A protein surface built from β-strands asks a binder to do several kinds of chemistry at once. Greasy side chains lie next to charged ones, and any backbone group that gets covered needs a substitute for the water it loses. The small ribosomal subunit protein uS17, from Bacteria candidate phyla, offers such a surface, bordered by loops.

The target sequence is: MKLMARKSFIGKVISTKMAKTAVVSVEIPKKDPVYGKKIRNTAKFKAHNENIAKMGDMVLIEECRPISRDKSWIIKEILNK

The starting design, a helical minibinder of 87 residues, is: SFEDRLEEAIFEQLKEMLKSSKYAGEARRIARRIVREAESVYEIMRLVMRIVMEKPIFKDVSPSDLSRYINILLQDLKRIVEDHANQ

Modelled complex:
Amino acid sequence: MKLMARKSFIGKVISTKMAKTAVVSVEIPKKDPVYGKKIRNTAKFKAHNENIAKMGDMVLIEECRPISRDKSWIIKEILNK
Amino acid sequence: SFEDRLEEAIFEQLKEMLKSSKYAGEARRIARRIVREAESVYEIMRLVMRIVMEKPIFKDVSPSDLSRYINILLQDLKRIVEDHANQ
Repeated sequence: MKLMARKSFIGKVISTKMAKTAVVSVEIPKKDPVYGKKIRNTAKFKAHNENIAKMGDMVLIEECRPISRDKSWIIKEILNK
Repeated sequence: SFEDRLEEAIFEQLKEMLKSSKYAGEARRIARRIVREAESVYEIMRLVMRIVMEKPIFKDVSPSDLSRYINILLQDLKRIVEDHANQ
């Protein structure tokens, strides 16, 4: 089984307005140490998109060397086809 | 075993998305099949997403809930693989 060394998350594409860039909304799994119960922790990442992902797609993003000042993620897989 | 840990992690998240607990046996069989067929964590995640979207035993989950369940699975799988590599 292949080990993935870089950080990765799965989320929904919520914007493709920028050229070759998708904004991906990710629900980060964490335990709330204050409340002791689940909380929703939503983060948004700018990911490089070679025109393969569309609005609403579920995608796997992987951390990479910064492509631009605000973009250090890339879409590796589209999980919903 | 390593394969048993992968199967259990997959099953735990598939179980959260079932329409009914009566399908738990089928969900475990699906998890076992995925472990046998997949060669990477990426492949596991792709198979899980496809099966959840295709099989009628799974409920429609909001995109937010789907993202949360699937990210739990992704992080668990990465941890299991890392632990195995360090044996």

Nobody has measured binding here, and every structure and outcome is a computed prediction.

The first candidate carries E39F and L74H: predicted binding deteriorates relative to the starting design. The binder's Glu39, in a loop, only grazes target Met1 and Lys2, while Leu74 on helix 4 rests against target Ser8, Phe9 and Ile10. A polar histidine may suit that largely nonpolar patch poorly, but the candidate has no reliable modelled placement, and either replacement could be responsible.

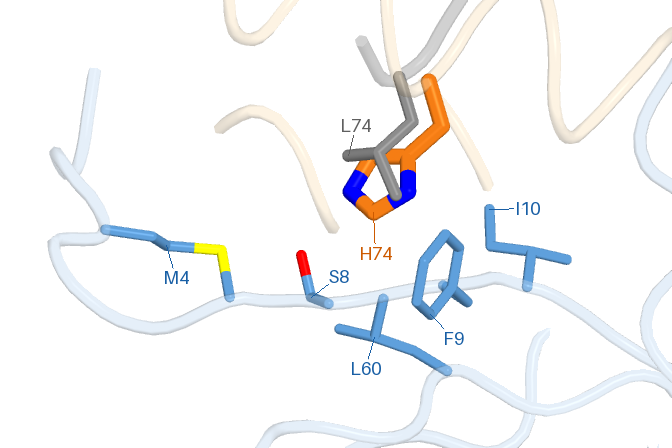
L74H beside target Ser8, Phe9 and Ile10, with the old side chain in gray, the new one in orange and target residues in blue. Throughout, dashed lines are the polar contacts of just the one model drawn; the description keeps to bonds found in a majority of the models.

The variant with R50A and N71M is predicted to bind less strongly than the start. The binder's Arg50, on helix 3, has no lasting contact. Asn71, on helix 4, hydrogen-bonds to the backbone of target Ile10 and Glu27, which a methionine side chain cannot do in the same way. That makes N71M the likelier cause, though the new complex is too uncertain to inspect.

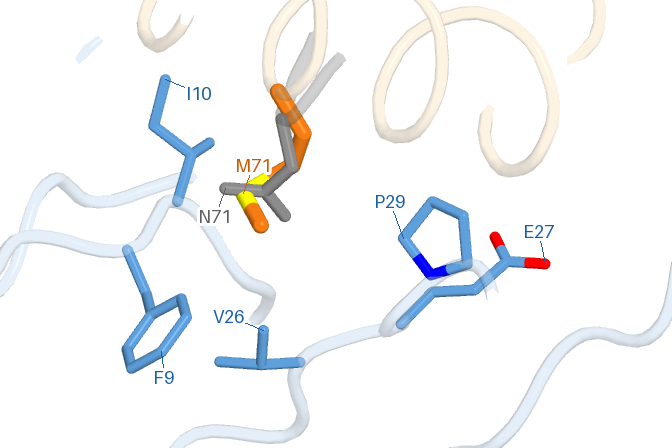
N71M among target Phe9, Ile10, Glu27 and Pro29.

V81M is predicted to leave binding about unchanged. Val81, late in the binder's helix 4, touches target Met1 and Leu3, and the longer methionine reaches Lys2 as well. Contacts with target Lys12 and Met58 disappear elsewhere, perhaps cancelling any gain. The start remains the best design so far.

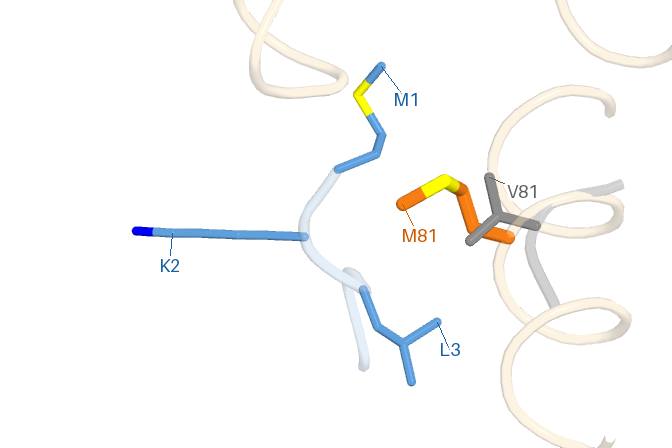
V81M next to target Met1, Lys2 and Leu3.

Next comes R68F: predicted binding improves greatly over the start. Arg68 on the binder's helix 4 holds a positive charge near the target's likewise positive Lys38. Phenylalanine instead lies against target Pro29, Lys38, Ile39 and Arg40. The likely benefit is twofold: the repulsion goes, and the ring can cover nonpolar surface, including the hydrocarbon stems of lysine and arginine. R68F is carried forward.

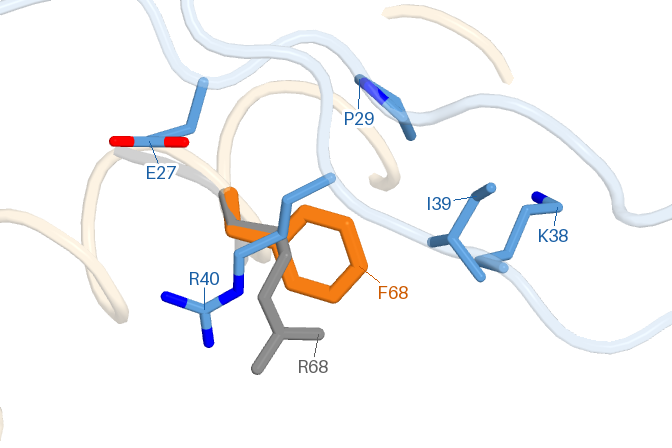
R68F with target Pro29, Lys38, Ile39 and Arg40.

The candidate with D65E and F68Q is expected to bind less strongly than the best design so far. The binder's Asp65 forms a salt bridge with target Arg40, whereas glutamate, despite having the same charge, finds no stable partner. Binder Gln68 only skims target Glu27, Pro29 and Arg40, giving up the ring's close packing. Both losses plausibly contribute.

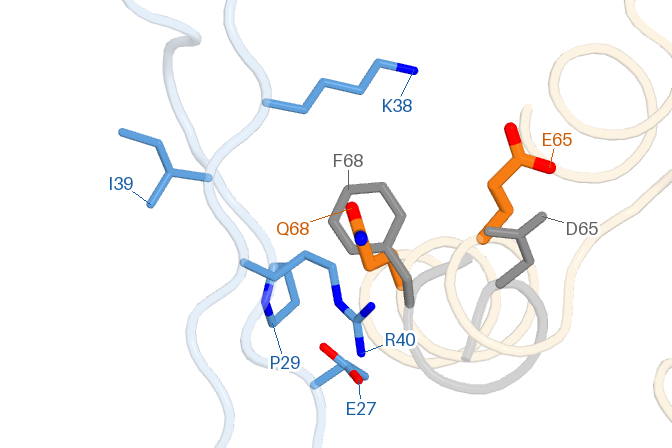
F68Q and D65E near target Pro29, Lys38 and Arg40.

Together, E39D and S67A weaken predicted binding. Binder position 39 keeps its hydrogen bond to target Lys2, which runs from backbone to backbone and needs no particular side chain. On helix 4, Ala67 still touches target Glu27 but lacks the hydroxyl through which serine bonds to the backbone of Ile10 and Glu27. That loss may matter here, though the pair does not isolate it.

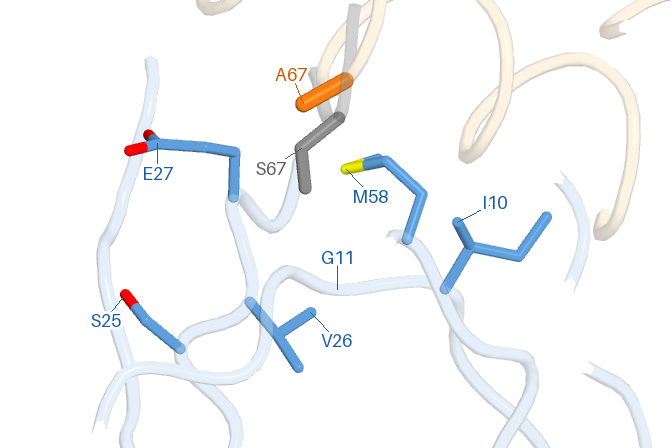
S67A facing target Ile10, Gly11 and Glu27.

Now take S67K with N71Y: computed binding deteriorates sharply against the best design so far. The binder's Ser67 and Asn71 are both small residues bonded to the backbone of target Ile10 and Glu27. Two much larger side chains may not fit so near those strands, but no trustworthy arrangement emerges to confirm this.

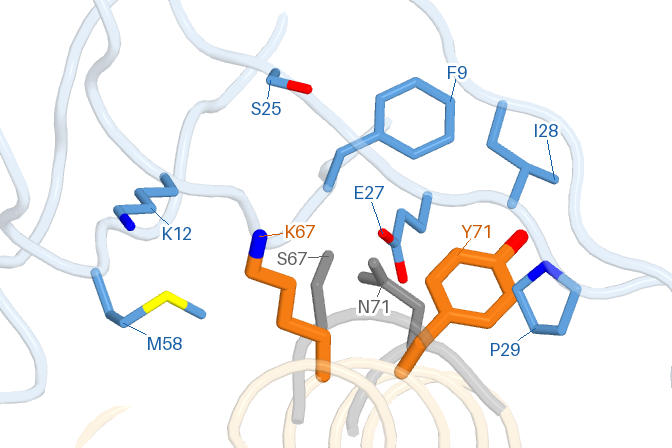
N71Y and S67K alongside target Phe9, Lys12, Glu27 and Pro29.

The variant with S67M and F68R is predicted to bind about as strongly as the best design so far. The binder's Arg68 gives up the ring's contacts and again sits near a positive charge, this time target Arg40. Binder Met67 trades serine's hydrogen bonds for packing against target Ile10, Gly11, Glu27 and Met58. Since arginine alone ranks far below phenylalanine, methionine seems to compensate. Neither replacement is kept.

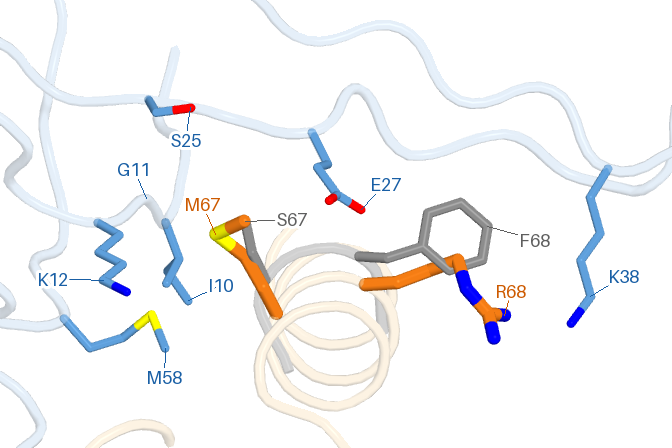
S67M and F68R with target Ile10, Gly11, Glu27, Lys38 and Met58.

Y42K and S67G together strengthen predicted binding. Tyr42 on the binder's helix 3 lies against target Met4, Leu60 and Glu77 and hydrogen-bonds to the last; lysine retains only the Met4 and Leu60 contacts. Binder Gly67 loses serine's hydrogen bonds and hardly reaches target Glu27.

These local losses do not explain the gain. Elsewhere, though, binder Leu74 picks up contact with target Phe9 and Ile10, and binder Gln75 bonds to the backbone of target Ser8, so helix 4 may settle differently. Both replacements are carried forward.

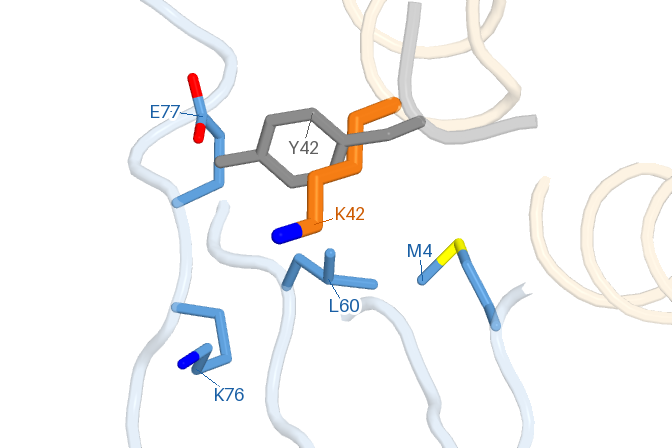
Y42K beside target Met4, Leu60 and Glu77.

The next candidate pairs R46V with I70L: modelled binding improves over the best design so far. On the binder's helix 3, Arg46 has a salt bridge to target Glu77. Val46 simply leans against that residue, and binder Lys42 takes over the bridge. Leu70 on helix 4 touches target Ile10, as isoleucine does. Giving Glu77 both packing and a charged partner may help, though the credit cannot be divided. Both replacements stay.

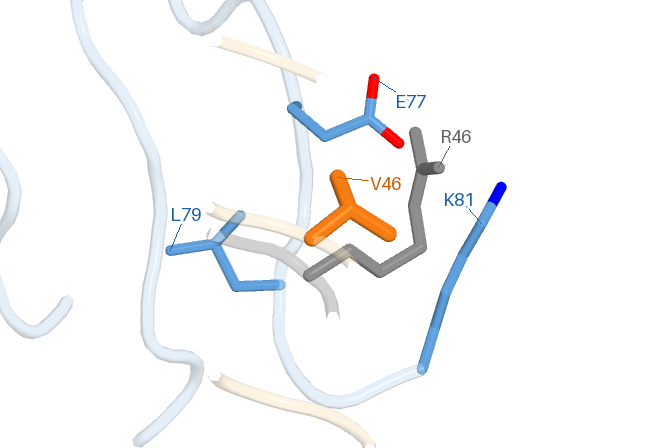
R46V near target Glu77, Leu79 and Lys81.

The variant with V41T and N71W is predicted to bind far less strongly. Threonine adds a hydroxyl where the binder's Val41, on helix 3, meets target Met4. Tryptophan puts a bulky ring where Asn71 bonds to the target backbone. Either could be disruptive, and the binder cannot be placed with any certainty.

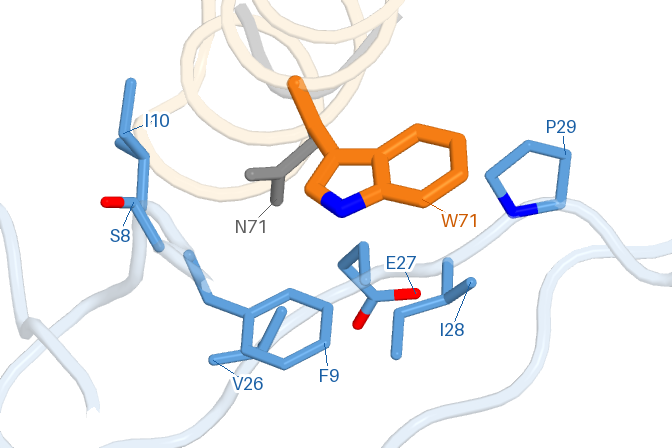
N71W amid target Phe9, Ile10, Glu27 and Pro29.

Combining L66W and N71I is expected to weaken binding severely. The binder's Leu66, on helix 4, only brushes target Met58, so it has little contact to lose, although tryptophan could crowd the site. Isoleucine has no polar group to continue Asn71's hydrogen bonds. With no dependable complex, both explanations remain tentative.

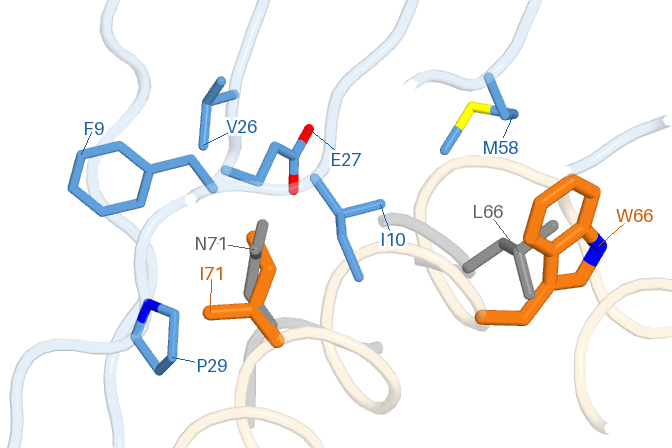
N71I and L66W with target Ile10, Glu27, Pro29 and Met58.

Consider N71L with Q75L: predicted binding falls far below that of the best design so far. The binder's Leu75 touches target Pro29, just as glutamine does. Leu71 nestles against target Phe9, Ile28 and Pro29, but the hydrogen bonds to the target backbone are gone, and helix 3 loses contacts with target Leu60 and Ile10. Leucine is close to asparagine in shape, which suggests that the missing polar chemistry matters.

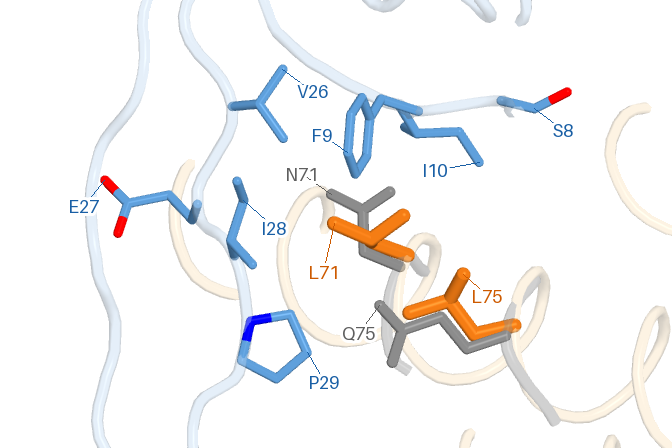
N71L and Q75L against target Phe9, Ile28 and Pro29.

The candidate with A38I and N71I is expected to bind much more weakly. In a binder loop, Ala38 scarcely meets target Met1, and Ile38 makes no persistent contact. Binder Ile71 lies against target Phe9, Ile10 and Pro29 without bonding to the backbone, while binder Val41 and Met45 lose touch with target Met4 and Ile10, respectively. Greasy contact seems a poor substitute for the amide.

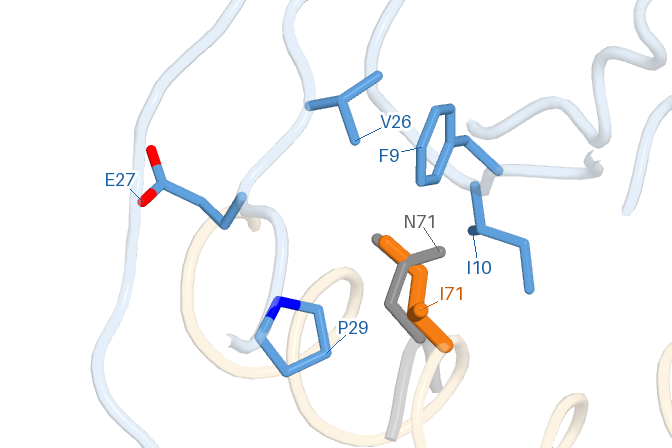
N71I next to target Phe9, Ile10 and Pro29.

S64H plus N71V greatly weakens computed binding. The binder's Ser64, early in helix 4, hydrogen-bonds to target Arg40, so this pair may disturb that link along with Asn71's hold on the target backbone. Valine's side chain cannot hydrogen-bond at all, but the predicted complex is too doubtful to show what either new residue does.

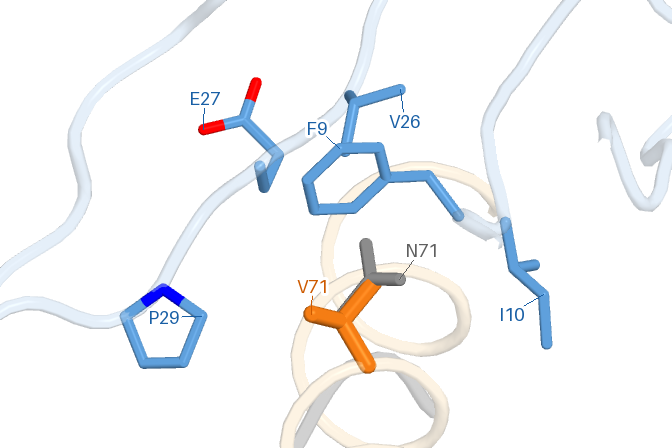
N71V by target Phe9, Ile10, Glu27 and Pro29.

With L6Y and L74V, predicted binding deteriorates relative to the best design so far. On the binder's helix 1, Tyr6 makes fuller contact with target Met1 than leucine does, but binder Phe2 loses its own contact there. Binder Val74 only grazes the strand where leucine covers target Ser8, Phe9 and Ile10, and binder Lys78 lets go of target Met4 and Arg6. Valine may be too short for this spot.

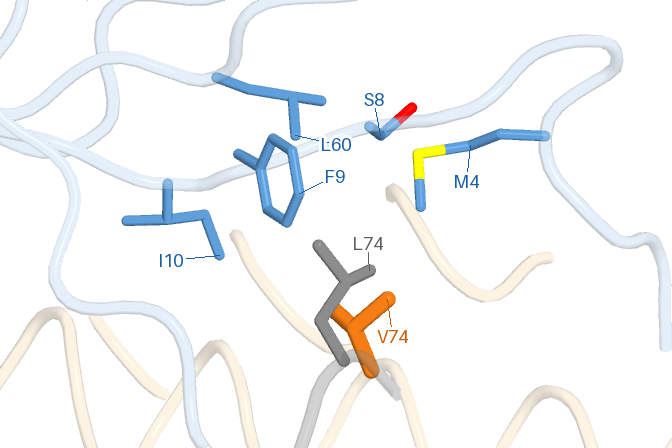
L74V opposite target Met4, Ser8, Phe9 and Ile10.

The variant with N71D and V81T is predicted to bind far less strongly. The binder's Asp71 keeps the hydrogen bond to the backbone of target Ile10 but loses the one to Glu27. This fits the chemistry: asparagine can both donate and accept hydrogen bonds, whereas charged aspartate only accepts and is costly to bury. Binder Thr81 also loses valine's contact with target Leu3, so it may share the blame.

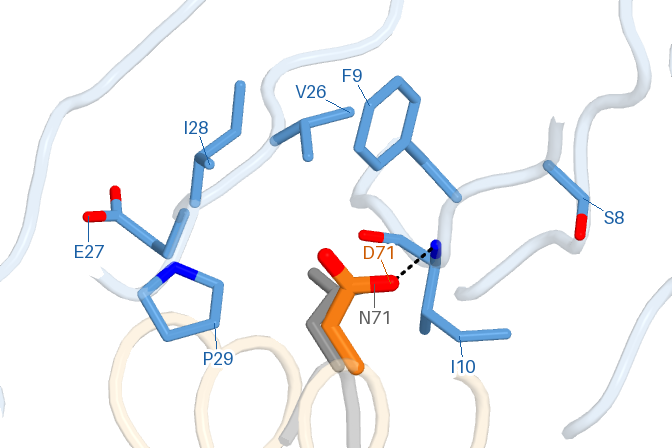
N71D with target Phe9, Ile10 and Glu27.

The best design overall carries Y42K, R46V, S67G, R68F and I70L. It is predicted to bind far better than the start, with a confidently modelled interface.

Its sequence is: SFEDRLEEAIFEQLKEMLKSSKYAGEARRIARRIVREAESVKEIMVLVMRIVMEKPIFKDVSPSDLGFYLNILLQDLKRIVEDHANQ

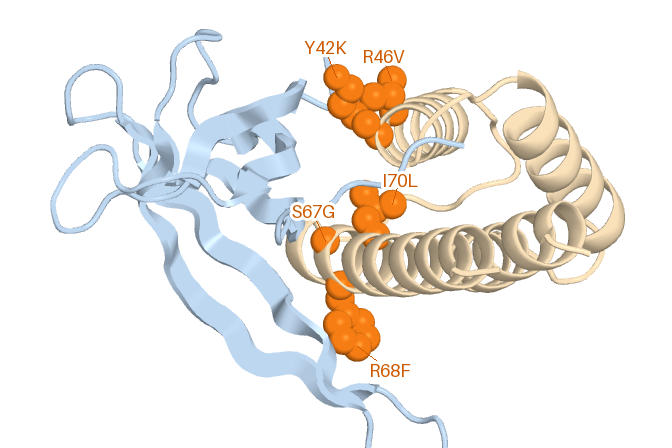
The whole final complex, with the target in pale blue, the binder in pale orange and side chains that differ from the start as orange spheres.

The predictions favor a binder that lays helix 4 along the target's strands, with asparagine at position 71 to meet the backbone of target Ile10 and Glu27. Every candidate that replaces it ranks lower, though each also carries another change. The clearest single gain is phenylalanine at binder position 68, against target Pro29 and the stretch from Lys38 to Arg40. Paired replacements also point to leucine at 74 over target Phe9 and Ile10, and aspartate at 65 opposite target Arg40. Position 67 can do without serine's hydroxyl in some combinations, and position 81 accepts valine or methionine.

On helix 3, the favored design has Lys42 and Val46 around target Glu77, with nonpolar residues covering target Met4, Ile10 and Met58. The predictions argue against bulky, greasy or acidic substitutes for the binder's Asn71, a shorter or more polar residue at 74, and a positive charge at 68 beside the target's own lysine and arginine.